Engineer: The target is a UrcA family protein from Alphaproteobacteria.

Target sequence: MGSLVRRLVASSVLASTMLATTAHAALDRAQFEATLVAARDYADDRSLIFYCLRGSVETVPFLYAGLQADLEQALQKMKAAGASSRQSAEMVQVVLSNVRFCPRDAKDDTLERRCITKDVERSRAEVKGVSMPLFLRPPFDKFGK

Starting binder: MTAQEEAEVVLKELRKKLKRVKKKRRKAIRDYENGIGDADYLQKKIHHLKWKIDVLEMYIKHIKQ

Structure prediction before any mutation:
């Protein structure tokens, strides 16, 4: 899945603030790029959770079910905001490509440091932010309003 | 190629890989004394691949609505 949709107009079609612009089957460039950033950050956060917990064979299915549920709600929010099928595919691709398979994915020094370098307060705040479902992260949290 | 067609291509490849990993896990179980660690690793990989498959199937269903 290597498709790129870099053809989004940058020519400031913004020149035209059509209501029909939102009736186009696409998020604008800024919204779309923000969804991809959020998806990347989400995937990294979930990879950290998998890595730090090194989930057992019994717990891993629940972690993946959570990812599935979060993605389904994020897709619904993107659709409500007018995202095209291609834009939604790109968001899904970002998550699928960046959630790492942790138990045998070689040691990841970045993830290992985040697991090790904790003090009580920082670790709690990091876990709370890292646990936030994708559909609650900006810009998804504002879709459908 | 449409987004759905691309997803179907990836699905086909993931299903092939899943079948191969399941076969490897059955072999690791048969080789019990030497394969226990591999069986757990392969089971986790099966969950990972099933997740990717389930997400793509959900995506295809989503764009058909």
């Amino acid at each position: 899945m290597g498709s790129l949709v870099r053809r989004l107009v940058a020519s400031s079609v913004l020149a035209s603030t059509m209501l029909a612009t939102t009736a186009h089957a696409a998020l604008d460039r800024a919204q779309f790029e923000a969804t991809l950033v959020a998806a990347r950050d989400y995937a990294d956060d979930r990879s950290l959770i998998f890595y730090c917990l090194r989930g057992s064979v019994e717990t891993v299915p629940f972690l993946y079910a959570g990812l599935q549920a979060d993605l389904e709600q994020a897709l619904q929010k993107m659709k409500a905001a007018g995202a095209s099928s291609r834009q939604s595919a790109e968001m899904v691709q970002v998550v699928l490509s960046n959630v790492r398979f942790c138990p045998r994915d070689a040691k990841d020094d970045t993830l290992e440091r985040r697991c090790i370098t904790k003090d009580v307060e920082r670790s709690r705040a990091e876990v709370k932010g890292v646990s936030m479902p994708l559909f609650l992260r900006p810009p998804f949290d504002k879709f459908g309003k | 190629m449409t987004a759905q067609e691309e997803a179907e291509v990836v699905l086909k490849e993931l299903r092939k890989k899943l079948k191969r990993v399941k076969k490897k896990r059955r072999k690791a179980i048969r080789d019990y004394e030497n394969g226990i660690g591999d069986a757990d690793y392969l089971q986790k990989k099966i969950h990972h691949l099933k997740w990717k498959i389930d997400v793509l199937e959900m995506y295809i269903k989503h764009i058909k609505q």

Analyst: Every structure and outcome here is a computed prediction, not an experimental measurement.

Engineer: Would H47D make the binder better?

Analyst: Probably not; predicted binding looks unchanged. Binder H47, on helix 2, lies against target V60, P61 and Y64. Aspartate loses P61 but keeps the others, which may be enough. The starting design remains our reference, the best so far.

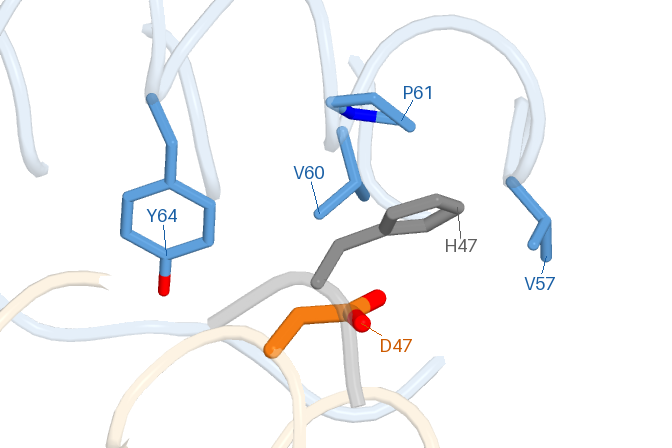
H47D beside target V60, P61 and Y64, with the old side chain gray, the new one orange and target residues blue. Only one of the repeated predictions is pictured each time, with dashes for its possible hydrogen bonds; the discussion ignores those that don't recur across predictions.

Engineer: Is L56R a gain-of-affinity edit?

Analyst: No, predicted affinity falls sharply. This helix 2 leucine rests on target L96. Arginine still reaches L96 and adds a hydrogen bond to target Q93, but that probably cannot repay the cost of putting a charge beside a nonpolar surface.

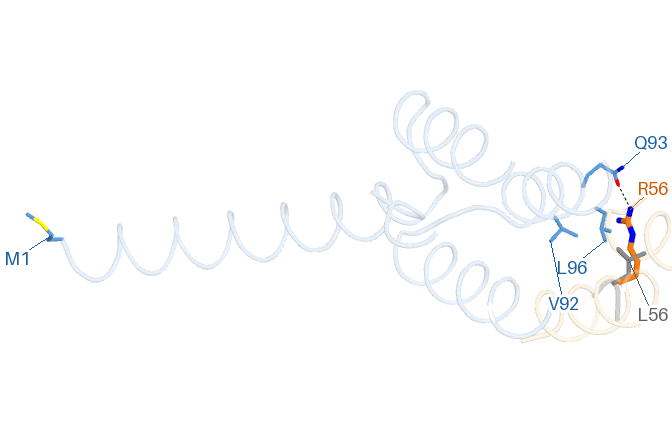
L56R with target V92, Q93 and L96.

Engineer: With Y41N and H48K, would the complex be more or less stable?

Analyst: Much less stable, in the prediction. On helix 2, Y41 touches target F101 and R104, while H48 touches F101 and hydrogen-bonds to target Y64. Removing both rings may strip away useful packing, but the variant has no reliable placement, and neither edit can be singled out.

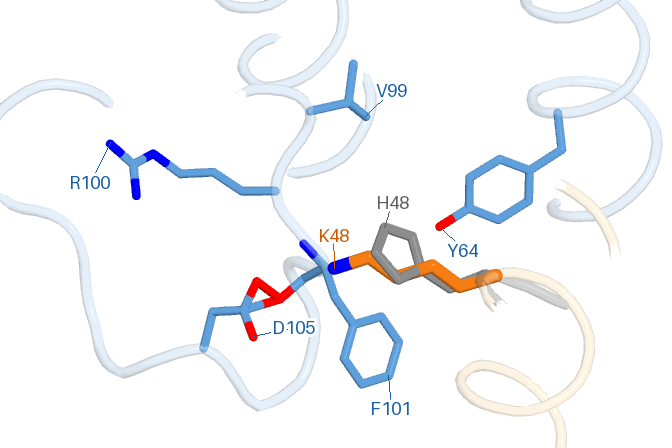
H48K overlaid on the reference, near target Y64 and F101.

Engineer: Does the variant with D38E and Y41Q bind less well than the reference?

Analyst: Yes, it is predicted to bind far less well. Binder D38 forms a salt bridge with target R104, which binder Y41 also touches. Lengthening the acid and removing the ring might disturb that patch, though the new contacts are too uncertain to tell.

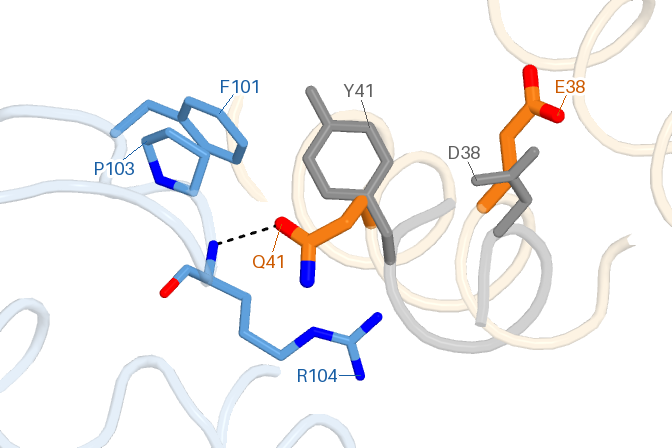
D38E and Y41Q with target F101 and R104.

Engineer: Would ordering H48R with W51F give me a better binder?

Analyst: No, expect an equivalent one. In the middle of helix 2, arginine stays against target Y64 and F101 without histidine's hydrogen bond. Phenylalanine keeps tryptophan's contacts with target Y64, L67 and L96, trading V95 and V99 for Q68 and F101. Together they seem to preserve enough packing.

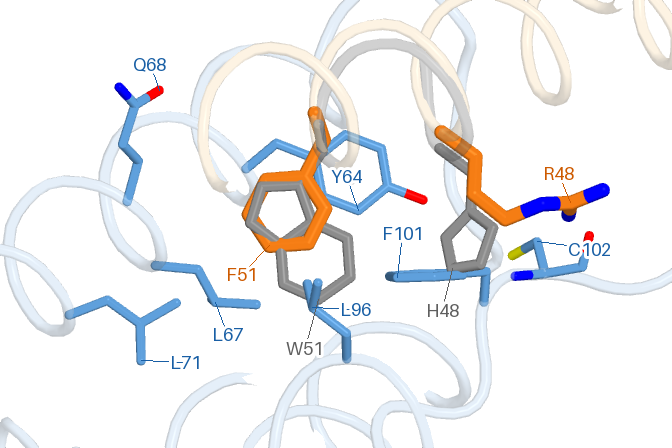
H48R and W51F among target Y64, L67, L96 and F101.

Engineer: What's the verdict on K45F?

Analyst: Neutral, with predicted binding about the same. Lysine and phenylalanine both lean on target F101 from helix 2, so the ring apparently offers little beyond lysine's hydrocarbon stem.

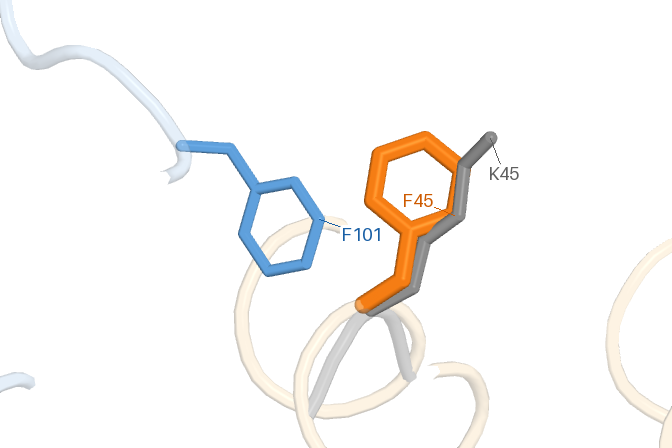
K45F next to target F101.

Engineer: Would V10I improve the binder?

Analyst: Probably not; modelled binding looks unchanged. Neither side chain at this helix 1 position makes lasting contact with the target, so the extra carbon presumably has little to offer.

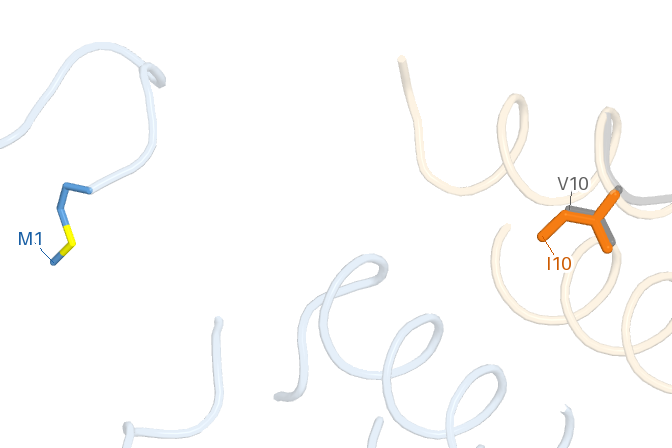
V10I with target M1.

Engineer: Do E6S and M58R together raise affinity?

Analyst: No, computed affinity drops steeply. E6 on helix 1 pairs with target R86, and M58 on helix 2 lies against target L71 and E72. Losing the salt bridge or bringing charge near L71 could each hurt, but how this variant sits is unclear.

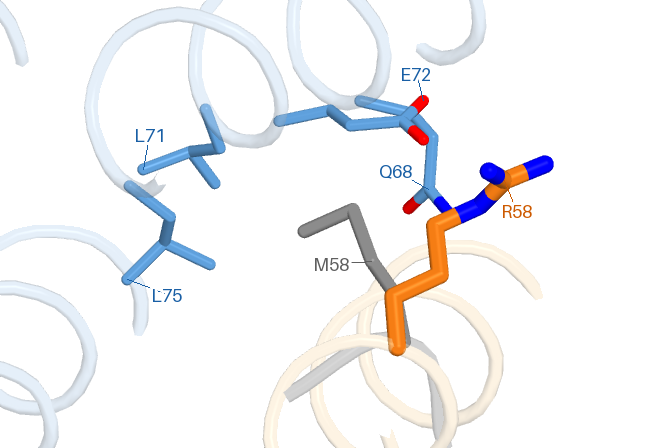
M58R overlaid on the reference, near target L71, E72 and L75.

Engineer: Would D40L with D54N make the complex more or less stable?

Analyst: Far less stable, by prediction. Both are on helix 2. Leucine keeps aspartate's contact with target V57, while position 54 goes from a backbone hydrogen bond with target Q68 to merely grazing it. Binder Q65 also loses its backbone bond to target K79. Those losses may matter, but either edit could be responsible.

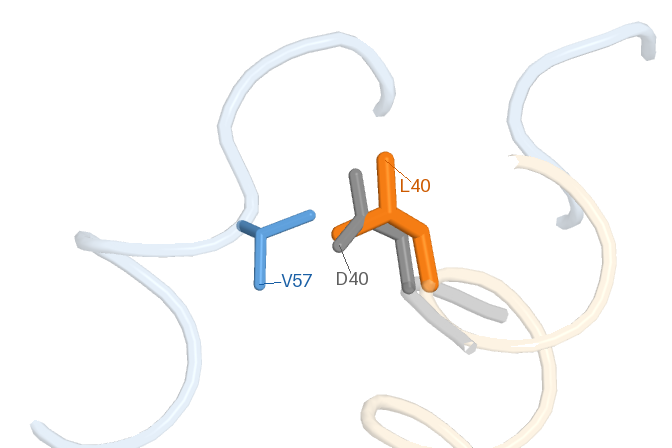
D40L beside target V57.

Engineer: Does D38Y bind less well than the reference?

Analyst: Yes, predicted binding is much weaker, with no dependable placement. Tyrosine cannot replace the salt bridge to target R104. Yet H47D loses that bridge at no clear cost, so added bulk or an effect on helix 2 itself may contribute.

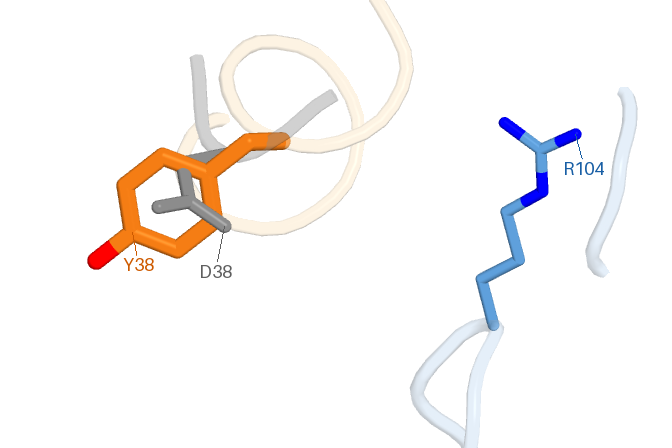
D38Y with target R104.

Engineer: Would ordering V55F get me a better binder?

Analyst: No, expect a worse one. From helix 2, valine touches target L71 and L96, and its backbone hydrogen-bonds to target Q68. Phenylalanine adds target V92 and V95 but loses that bond. The site probably suits a smaller side chain, despite the extra contacts.

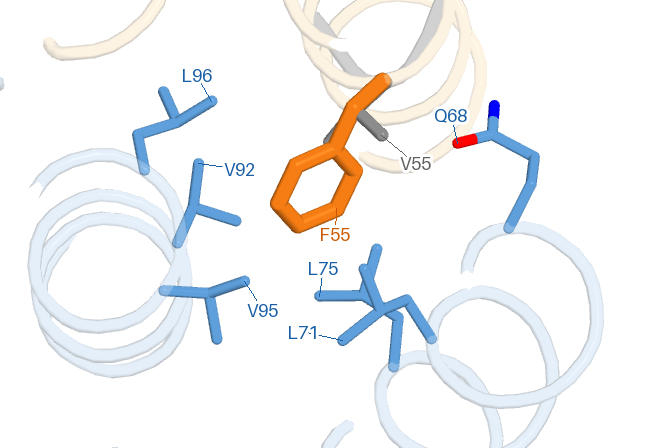
V55F among target Q68, L71, V92, V95 and L96.

Engineer: What's the verdict on H48K with W51Y?

Analyst: Unfavourable, with far weaker predicted binding. The original rings cover target Y64 and its nonpolar neighbours; the new contacts cannot be assigned. Since arginine with phenylalanine is tolerated here, lysine's concentrated charge or tyrosine's hydroxyl may be the difficulty.

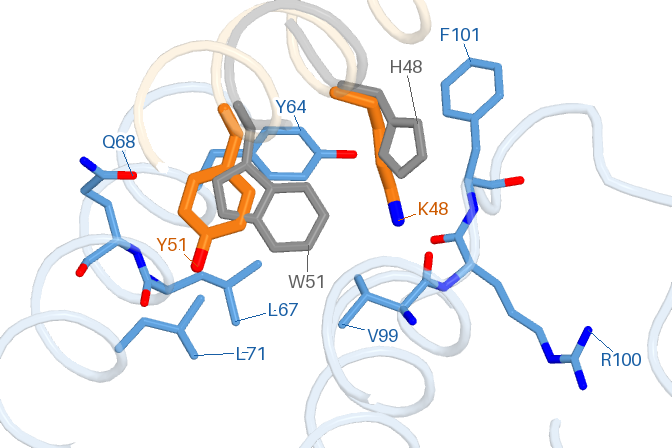
H48K and W51Y overlaid on the reference, near target Y64, L67 and F101.

Engineer: Would A3K with E6D make the binder better?

Analyst: Probably not; the prediction looks far worse. On helix 1, A3 touches target S85, whereas lysine only brushes target S12 and R86. The shorter acid loses the R86 salt bridge, and binder M1 and Y59 lose hydrogen bonds too, suggesting that this end of the interface shifts.

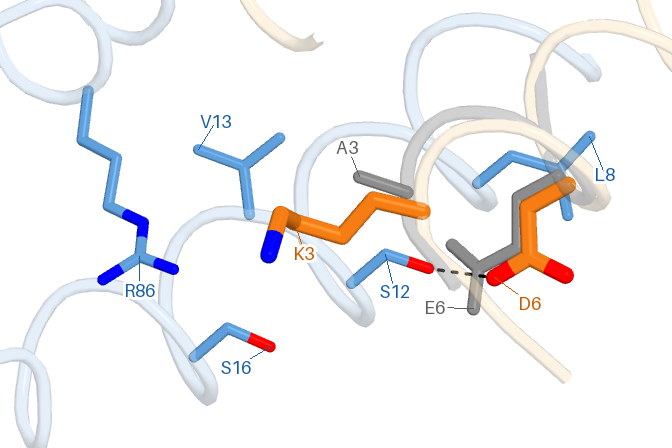
A3K and E6D near target S12 and R86, with the reference overlaid on the variant.

Engineer: Is Y59F a gain-of-affinity edit?

Analyst: Yes, predicted affinity improves. Late in helix 2, tyrosine hydrogen-bonds to the backbone of target S85. Phenylalanine gives that up, keeps target S88 and A89, and gains L75. Without the hydroxyl, the ring may settle better against nonpolar surface. This variant becomes the reference.

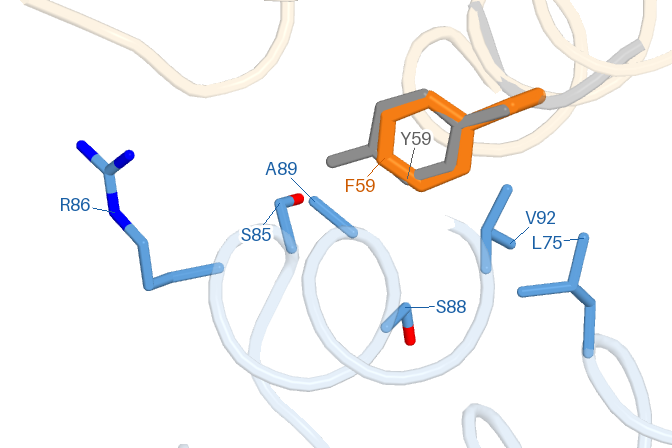
Y59F with target L75, S85, S88 and A89.

Engineer: If K44L and H47F went in, would the complex be more or less stable?

Analyst: More stable, as modelled. Leucine loses lysine's hydrogen bond to the backbone of target G55 but keeps S56, V57 and V60. A helical turn away, phenylalanine adds target V57 to histidine's V60, P61 and Y64. Nonpolar side chains plausibly suit this greasy patch, though neither edit is isolated. Both join Y59F in the reference.

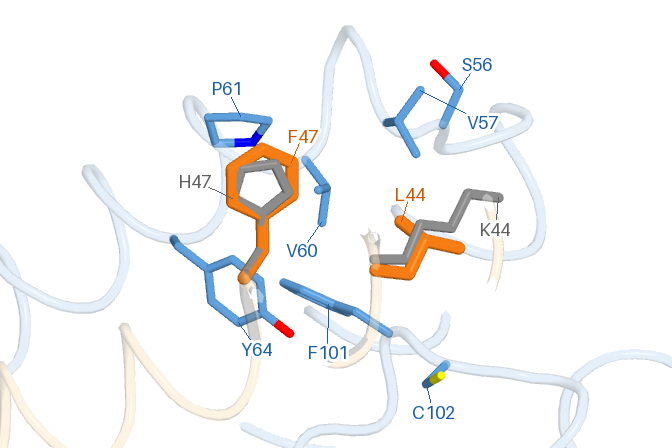
K44L and H47F with target S56, V57, V60, P61 and Y64.

Engineer: Does adding A3P weaken binding?

Analyst: No, it is expected to bind about as well. Proline keeps alanine's contact with target S85 and adds R86. Helices often tolerate proline at their start, which may apply here. The reference keeps alanine.

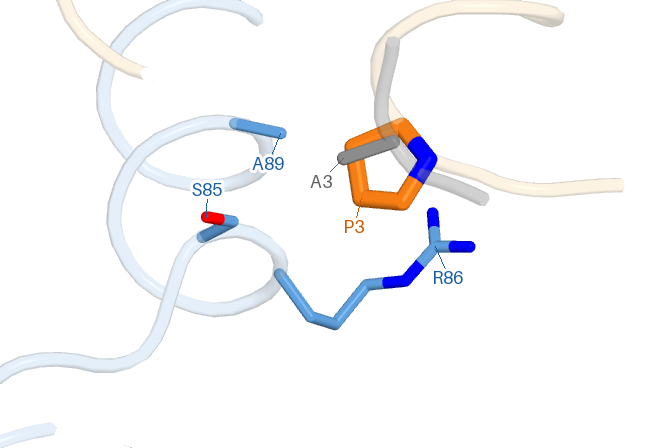
A3P beside target S85 and R86.

Engineer: Would ordering G37E give me a better binder than I have now?

Analyst: No, the prediction is a worse one. Neither residue holds a contact with the target, so the interface doesn't explain it. Glycine may allow a backbone shape needed early in helix 2.

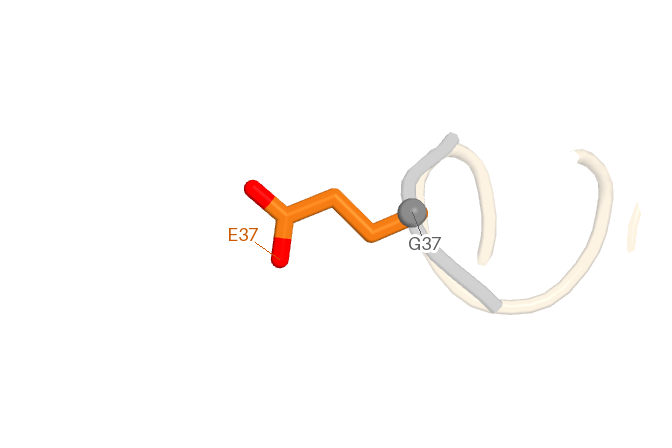
G37E on the binder.

Engineer: Which design is best overall?

Analyst: The one carrying K44L, H47F and Y59F, which is predicted to bind far better than the start, with a confidently modelled interface.

Its sequence: MTAQEEAEVVLKELRKKLKRVKKKRRKAIRDYENGIGDADYLQLKIFHLKWKIDVLEMFIKHIKQ

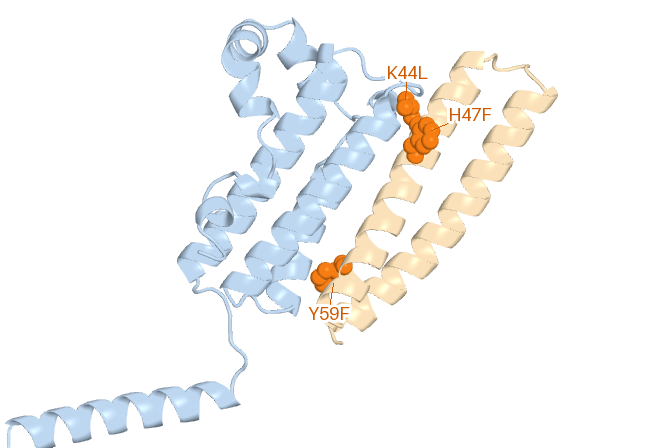
The whole complex, with the target pale blue, the binder pale orange, and K44L, H47F and Y59F as orange spheres.

Engineer: What does this target want from a binder?

Analyst: The predictions favour a largely nonpolar face on helix 2. Binder L44 and F47 together cover the patch around target V57 and V60. An aromatic ring at 51 meets target Y64, L67 and L96, with histidine and tryptophan at 48 and 51 doing about as well as arginine and phenylalanine. Compact V55 and uncharged L56 suit target L96, while binder M58 and the hydroxyl-free F59 reach target L75.

They argue against arginine at 56, a large ring at 55, tyrosine at 38 and glutamate at 37. Pairs that introduce K48, replace binder E6 or Y41, or remove both D40 and D54 also fare badly, though individual blame is uncertain. Overall, well-fitted nonpolar packing appears to count for more than an extra hydrogen bond.